Engineer: The target is the Halobacterial output domain-containing protein from an unclassified Caulobacter, possibly just one domain of it.

Target sequence: MTIKTIVARAELETPPLTAGNLLRRLAGRPLKTRPTLHEAEAVVRHNAGPEPRLTLSVEGFTVVVDTPAVDGCDCEVLDVNLKSSTPR

Starting nanobody: QVQLQESGGGLVQAGGSLRLSCAASGNTFRIINSGWYRQAPGKEREFVASISRGGRTYYADSVKGRFTISRDNAKNTVYLQMNSLKPEDTAVYYCAVFAYAGSSSRTLKRYWGQGTQVTVSS

Here is the predicted structure of the unmutated complex.
Amino acid sequence: MTIKTIVARAELETPPLTAGNLLRRLAGRPLKTRPTLHEAEAVVRHNAGPEPRLTLSVEGFTVVVDTPAVDGCDCEVLDVNLKSSTPR
Amino acid sequence: QVQLQESGGGLVQAGGSLRLSCAASGNTFRIINSGWYRQAPGKEREFVASISRGGRTYYADSVKGRFTISRDNAKNTVYLQMNSLKPEDTAVYYCAVFAYAGSSSRTLKRYWGQGTQVTVSS
């Protein structure tokens, strides 16, 4: 049993929460997106199985963090932190 | 699913204080991390502060030393104590949580509240 800190970074096409995108959502239209850097850090208790990983994706206005992102990990997620910034 | 309701916003003079509350309902056992974001007119939503299930806290540089995030587990409520408020803190403040989607999912989603307005007059 080991406590591990795992980090993932991804640049994802992410819809900003703007008035325009909220109107698009209500109208059922595709959201406008921009490249956004997401960095997630998770603290995981790894008891057994494959090493835990993080995977990031975007679903609507939501950033989705998959942890552990590997089948068969006997893992408990203790903490998650997500930071997002627009690259410029 | 998790539902969030913010409260405690309002109008305050510069140098003043406010405390925001975010009450969570629904399947709240699944929450791993809770936090606050803000969006000023014409700007993108930005991170303010977060607190983990284990109590570890994180702050944006612009609010460090002035804002404090805390949690009351018995009430499923997260607080943002805002001191030494400045006009540039004027924004809609949104509560957000990371929580597992579904009972057996290992996928975390971020859920948003509807926001509470904070206005700091000079």

Analyst: All structures and effects on binding here are computed, and none has been tested by experiment.

Engineer: What does Asn33→Ile/Arg110→Leu do in the binder's CDR1 and CDR3?

Analyst: The starting nanobody, our parent, has no reliable placement on the target, so neither old residue has known partners. The design ranks lower, and its placement is also uncertain. Both edits trade hydrogen-bonding groups for hydrocarbon, but no contact explains the decline.

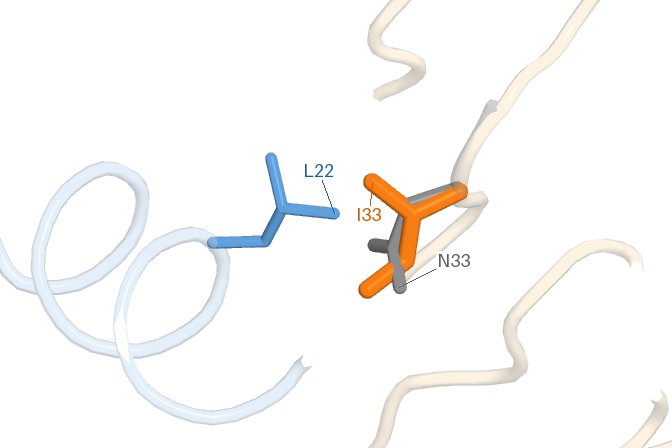
Binder edit Asn33→Ile near target Leu22, with the old binder overlaid on the new pose, the old side chain gray, the new one orange and the target blue. The close-ups each come from a single predicted structure, whose polar contacts are dashed; the discussion ignores those that don't recur across predictions.

Engineer: And Ser52→Tyr, in CDR2?

Analyst: A small hydroxyl side chain with no assignable contacts becomes a large aromatic one. This design is predicted to bind worse. It finds no dependable pose, so whether bulk is responsible stays open.

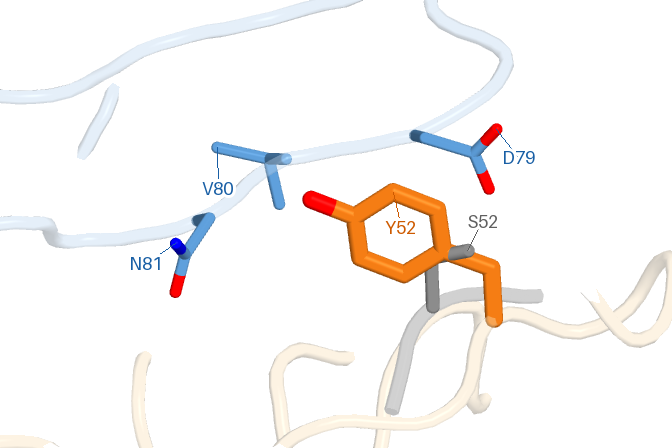
Binder edit Ser52→Tyr with target Asp79, Val80 and Asn81.

Engineer: What about Tyr100→His, which puts a smaller, more polar ring in CDR3?

Analyst: It underperforms the parent in silico. Neither ring can be located against the target with confidence, leaving the cause unclear.

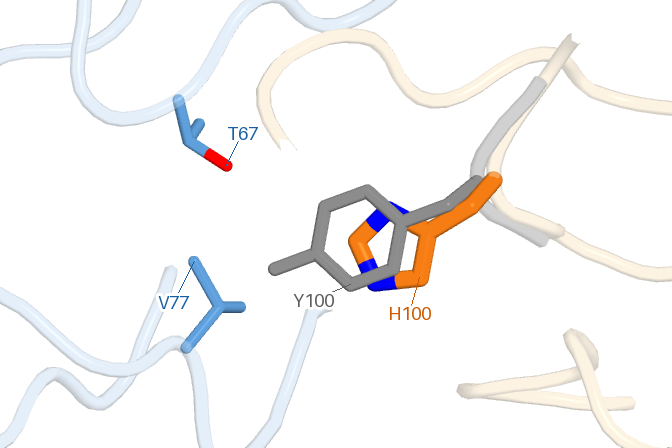
Binder edit Tyr100→His with target Thr67 and Val77.

Engineer: How does Asn33→Phe fare on its own?

Analyst: Replacing this CDR1 amide with a nonpolar ring is expected to reduce affinity. The pose remains unresolved, though the result suggests that asparagine's size or polarity is useful here.

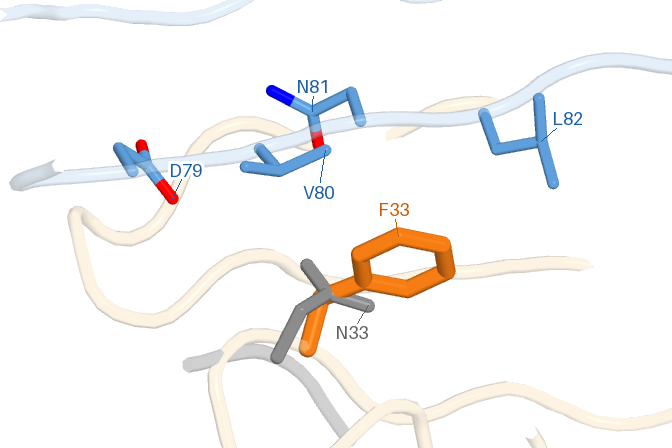
Binder edit Asn33→Phe with target Asp79, Val80, Asn81 and Leu82.

Engineer: Suppose CDR3 takes Leu108→Val/Lys109→Arg.

Analyst: That shortens a hydrophobic side chain and keeps its neighbor's positive charge. The design ranks below the parent. Without a trustworthy pose before or after, the loss cannot be traced to either edit.

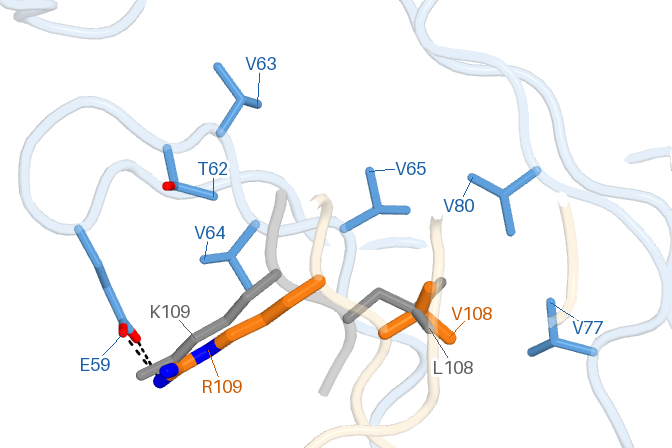
Binder edits Leu108→Val/Lys109→Arg with target residues including Thr62, Val63, Val64 and Val65.

Engineer: What happens with Asn33→Leu/Arg106→Leu?

Analyst: Leucine replaces both the CDR1 amide and a CDR3 charge, and the design is predicted to bind worse. Losing polar groups may matter, but the binding geometry is too uncertain to say.

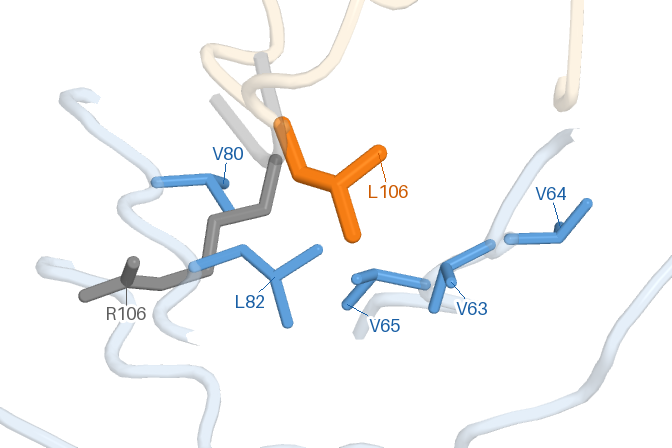
Binder edit Arg106→Leu near target Val63, Val64, Val65, Val80 and Leu82, with the old binder overlaid on the new pose.

Engineer: And Ser52→Tyr/Arg106→His?

Analyst: This pairs the CDR2 tyrosine with a shorter, mostly neutral CDR3 residue. It underperforms in silico, again without a settled pose. Tyrosine alone also ranks lower, so histidine's own effect is unknown.

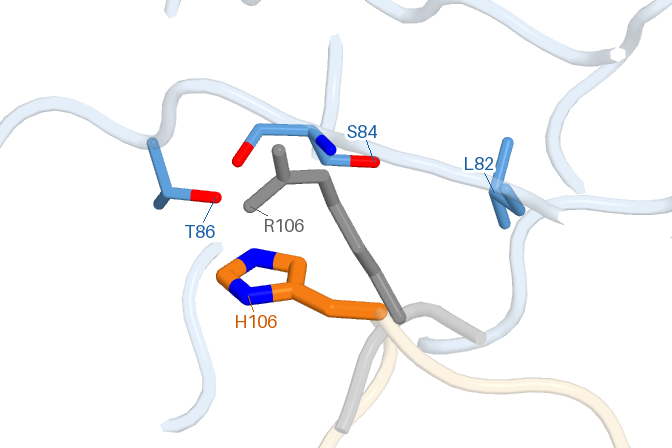
Binder edit Arg106→His near target Leu82, Ser84 and Thr86, with the old binder overlaid on the new pose.

Engineer: What comes of Asn33→Tyr/Ser52→His?

Analyst: Small polar residues in CDR1 and CDR2 become rings that can still form hydrogen bonds. The pair is expected to reduce affinity, with no reliable contacts to show why. The starting sequence remains the parent.

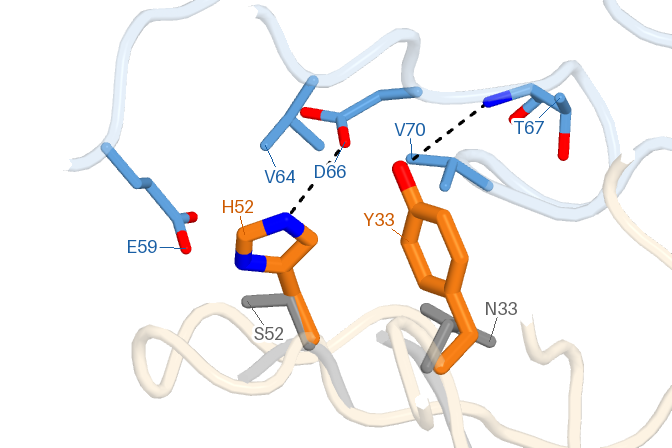
Binder edits Asn33→Tyr/Ser52→His near target Glu59, Val64, Asp66, Thr67 and Val70, with the old binder overlaid on the new pose.

Engineer: How about Thr107→Val in CDR3?

Analyst: The threonine, whose partners are unknown, swaps its hydroxyl for a methyl while keeping its shape. The design ranks higher and becomes the parent. It now has a credible pose, with the valine grazing target Val64 and Val65. A nonpolar side chain probably suits this valine-rich strand, although such light contact may not explain the whole gain.

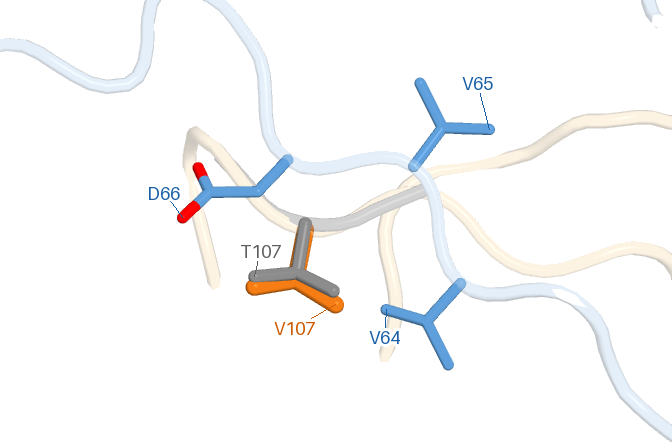
Binder edit Thr107→Val with target Val64, Val65 and Asp66.

Engineer: On that parent, what does Ser52→Val do?

Analyst: The CDR2 serine rests against target Asp79. With valine, the design is predicted to bind worse, so the parent stands. The pose becomes uncertain again. A branched, nonpolar group may fit poorly beside that carboxylate, at least with this parent's surrounding residues.

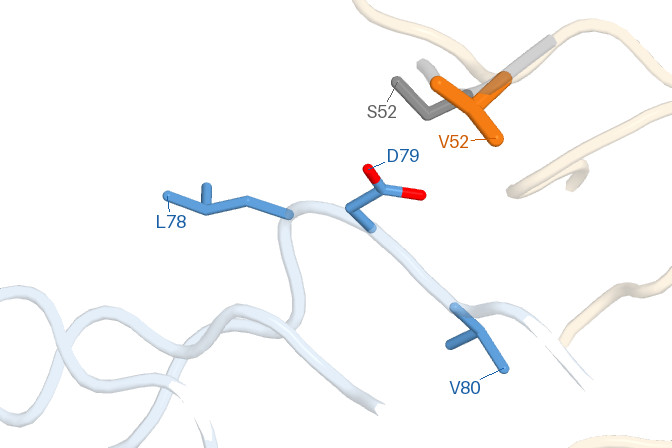
Binder edit Ser52→Val with target Leu78, Asp79 and Val80.

Engineer: What about Ser52→Val/Tyr58→Lys/Ala101→Val?

Analyst: In the binder's CDR2, Ser52 lies against target Asp79, while Tyr58 hydrogen-bonds to target Asp79 and Asn81 and leans on the latter. Ala101 in CDR3 has no consistent partner. This design ranks far higher, and all three edits carry forward.

Binder Val52 sits against target Asp79, Lys58 only brushes target Asp79 and Asn81, and Val101 still makes no lasting contact. Elsewhere, binder Arg110 now lies against target Leu82 and hydrogen-bonds to its backbone. The binder's framework gives up contacts: Gln39 and Arg45 leave target Leu17, and Glu44 loses its salt bridge to target Arg34.

That pattern suggests the nanobody settles differently, perhaps helped by a positive charge near target Asp79. Since Ser52→Val alone ranks lower, the gain seems to need at least one of its companions, but neither can be singled out.

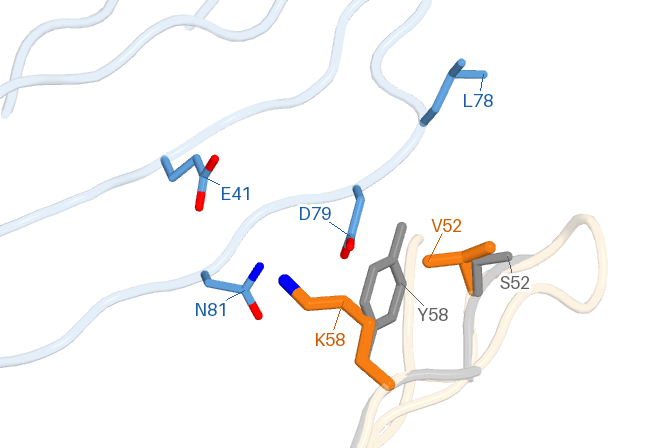
Binder edits Ser52→Val/Tyr58→Lys near target Glu41, Leu78, Asp79 and Asn81, with the old binder overlaid on the new pose.

Engineer: How does Phe29→Ser/Val107→Leu compare?

Analyst: Phe29 in CDR1 has no stable contact with the target, and Val107 in CDR3 now rests on target Val64. The pair is expected to enhance affinity and gives the new parent. Binder Ser29 also lacks a steady partner, whereas Leu107 touches both target Val64 and Asp66. Leucine's longer reach plausibly covers more of the strand, though removing the phenylalanine could contribute indirectly.

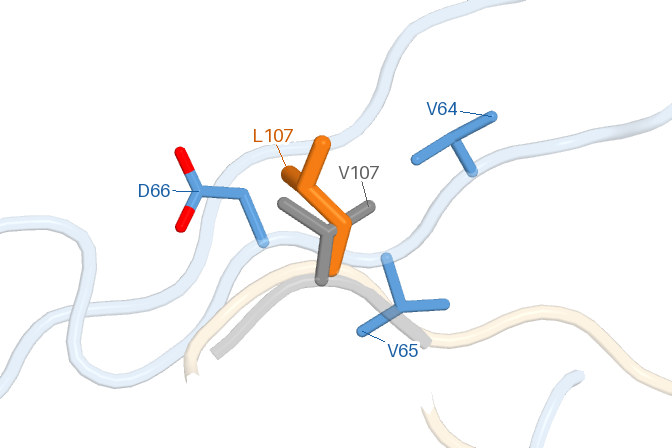
Binder edit Val107→Leu with target Val64, Val65 and Asp66.

Engineer: And Lys58→Asn/Leu108→Val/Arg110→Gln?

Analyst: In this parent, binder Lys58 forms a salt bridge with target Asp79. In CDR3, Leu108 shares a backbone hydrogen bond with target Val65, and Arg110 holds target Leu82 through packing and a bond to its backbone. The design is predicted to bind far worse.

Binder Val108 keeps the backbone bond, but Asn58 has no steady contact, and Gln110 merely skims target Thr62, Val63 and Leu82. Binder Ile32 also loses its contact with target Val80. The shorter, neutral amides probably cannot replace the reach and charge of lysine and arginine, though each edit's share is unknown.

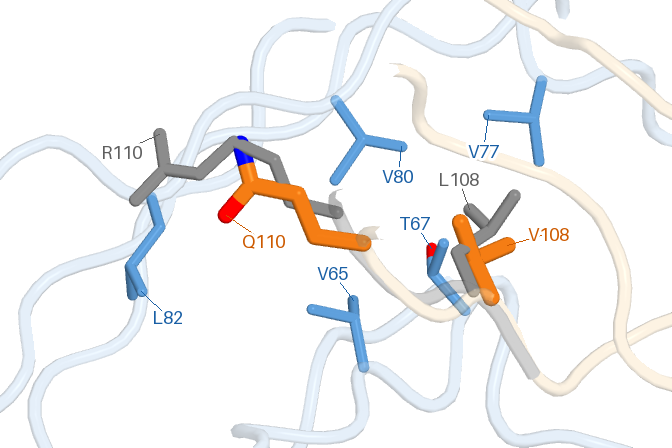
Binder edits Leu108→Val/Arg110→Gln with target Val65, Thr67, Val77, Val80 and Leu82.

Engineer: What does Asn33→His/Phe98→Ile change?

Analyst: Asn33 in CDR1 hydrogen-bonds to target Asp79 and the backbone of target Val80. Phe98 in CDR3 spreads across target Val80, Asn81 and Leu82. The design underperforms in silico by a wide margin. Histidine retains only the bond to target Asp79, and isoleucine reaches only target Val80. The lost backbone bond, the smaller packing surface or both likely loosen the hold on this strand.

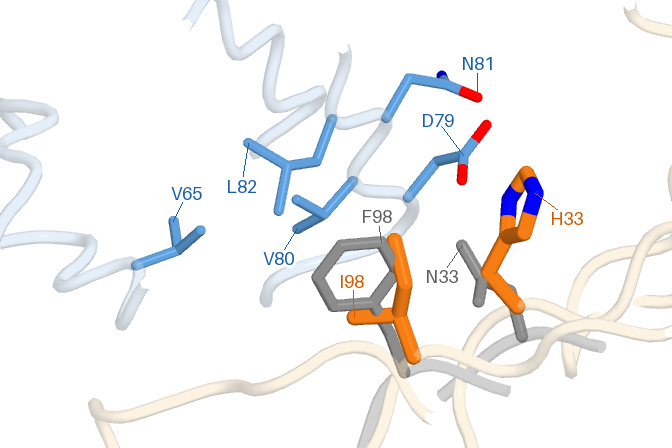
Binder edits Asn33→His/Phe98→Ile with target Val65, Asp79, Val80, Asn81 and Leu82.

Engineer: How about Phe98→Gly/Ser105→Leu/Leu108→Ile, all in CDR3?

Analyst: The phenylalanine covers target Val80 through Leu82, the serine lightly meets target Thr67 and Pro68, and the leucine's backbone pairs with target Val65. This design ranks far lower and can no longer be placed reliably. Glycine removes the aromatic surface and adds flexibility, which is a plausible cause, but the other edits may add to the loss.

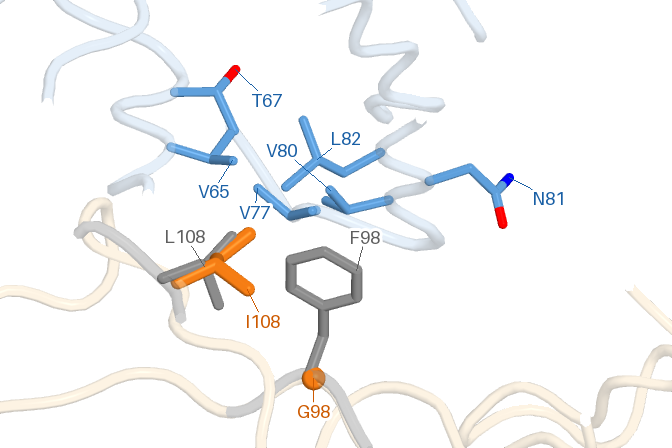
Binder edits Phe98→Gly/Leu108→Ile near target residues including Val65, Val80, Asn81 and Leu82, with the variant overlaid on the parent's pose.

Engineer: What happens with Leu108→Val/Lys109→Pro/Arg110→Gln?

Analyst: Along this CDR3 stretch, the leucine bonds to the backbone of target Val65, the lysine lies across target Thr62 and Val64, and the arginine engages target Leu82. The edits are expected to reduce affinity sharply, and no dependable pose remains. Proline lacks a backbone NH and restricts the chain, so it may disturb strand pairing. However, the other two edits also appear in a much poorer design without it.

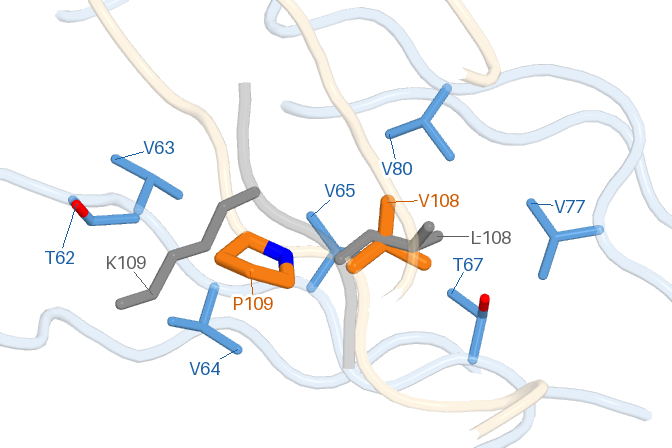
Binder edits Leu108→Val/Lys109→Pro with target residues including Thr62, Val63, Val64 and Val65.

Engineer: Which design comes out best overall?

Analyst: The one carrying Phe29→Ser/Ser52→Val/Tyr58→Lys/Ala101→Val/Thr107→Leu. It is predicted to bind far better than the start, with a confidently modeled interface.

Final sequence: QVQLQESGGGLVQAGGSLRLSCAASGNTSRIINSGWYRQAPGKEREFVASIVRGGRTKYADSVKGRFTISRDNAKNTVYLQMNSLKPEDTAVYYCAVFAYVGSSSRLLKRYWGQGTQVTVSS

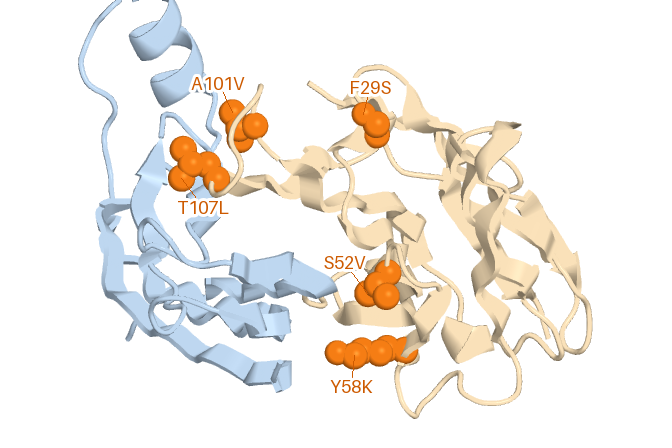
The whole final complex, with the target pale blue, the binder pale orange and side chains that differ from the start as orange spheres.

Engineer: So what does this target want from a binder?

Analyst: The predictions favor a binder that engages two stretches of target strand. Along the first and its adjoining loop, binder Arg106 and Leu108 pair backbone to backbone with target Thr67 and Val65. That arginine also forms salt bridges with target Asp66 and Asp71, while binder Lys109 lies over target Thr62 and Val64. Binder position 107 appears to prefer a hydrophobic side chain beside target Val64.

On the second stretch, target Asp79 through Leu82, the favored binder offers a small hydrogen-bonding amide at 33, a broad aromatic ring at 98, and long, positive side chains at 58 and 110. Binder Ile32 and Val52 add packing, though that valine is supported only in combination.

The predictions argue against bulky or nonpolar replacements for binder Asn33, and against tyrosine at 52 in the starting nanobody. With less certainty about individual edits, they also disfavor shrinking binder Phe98, removing the charges at 58, 106 and 110, or putting proline or a beta-branched residue into positions 108 and 109.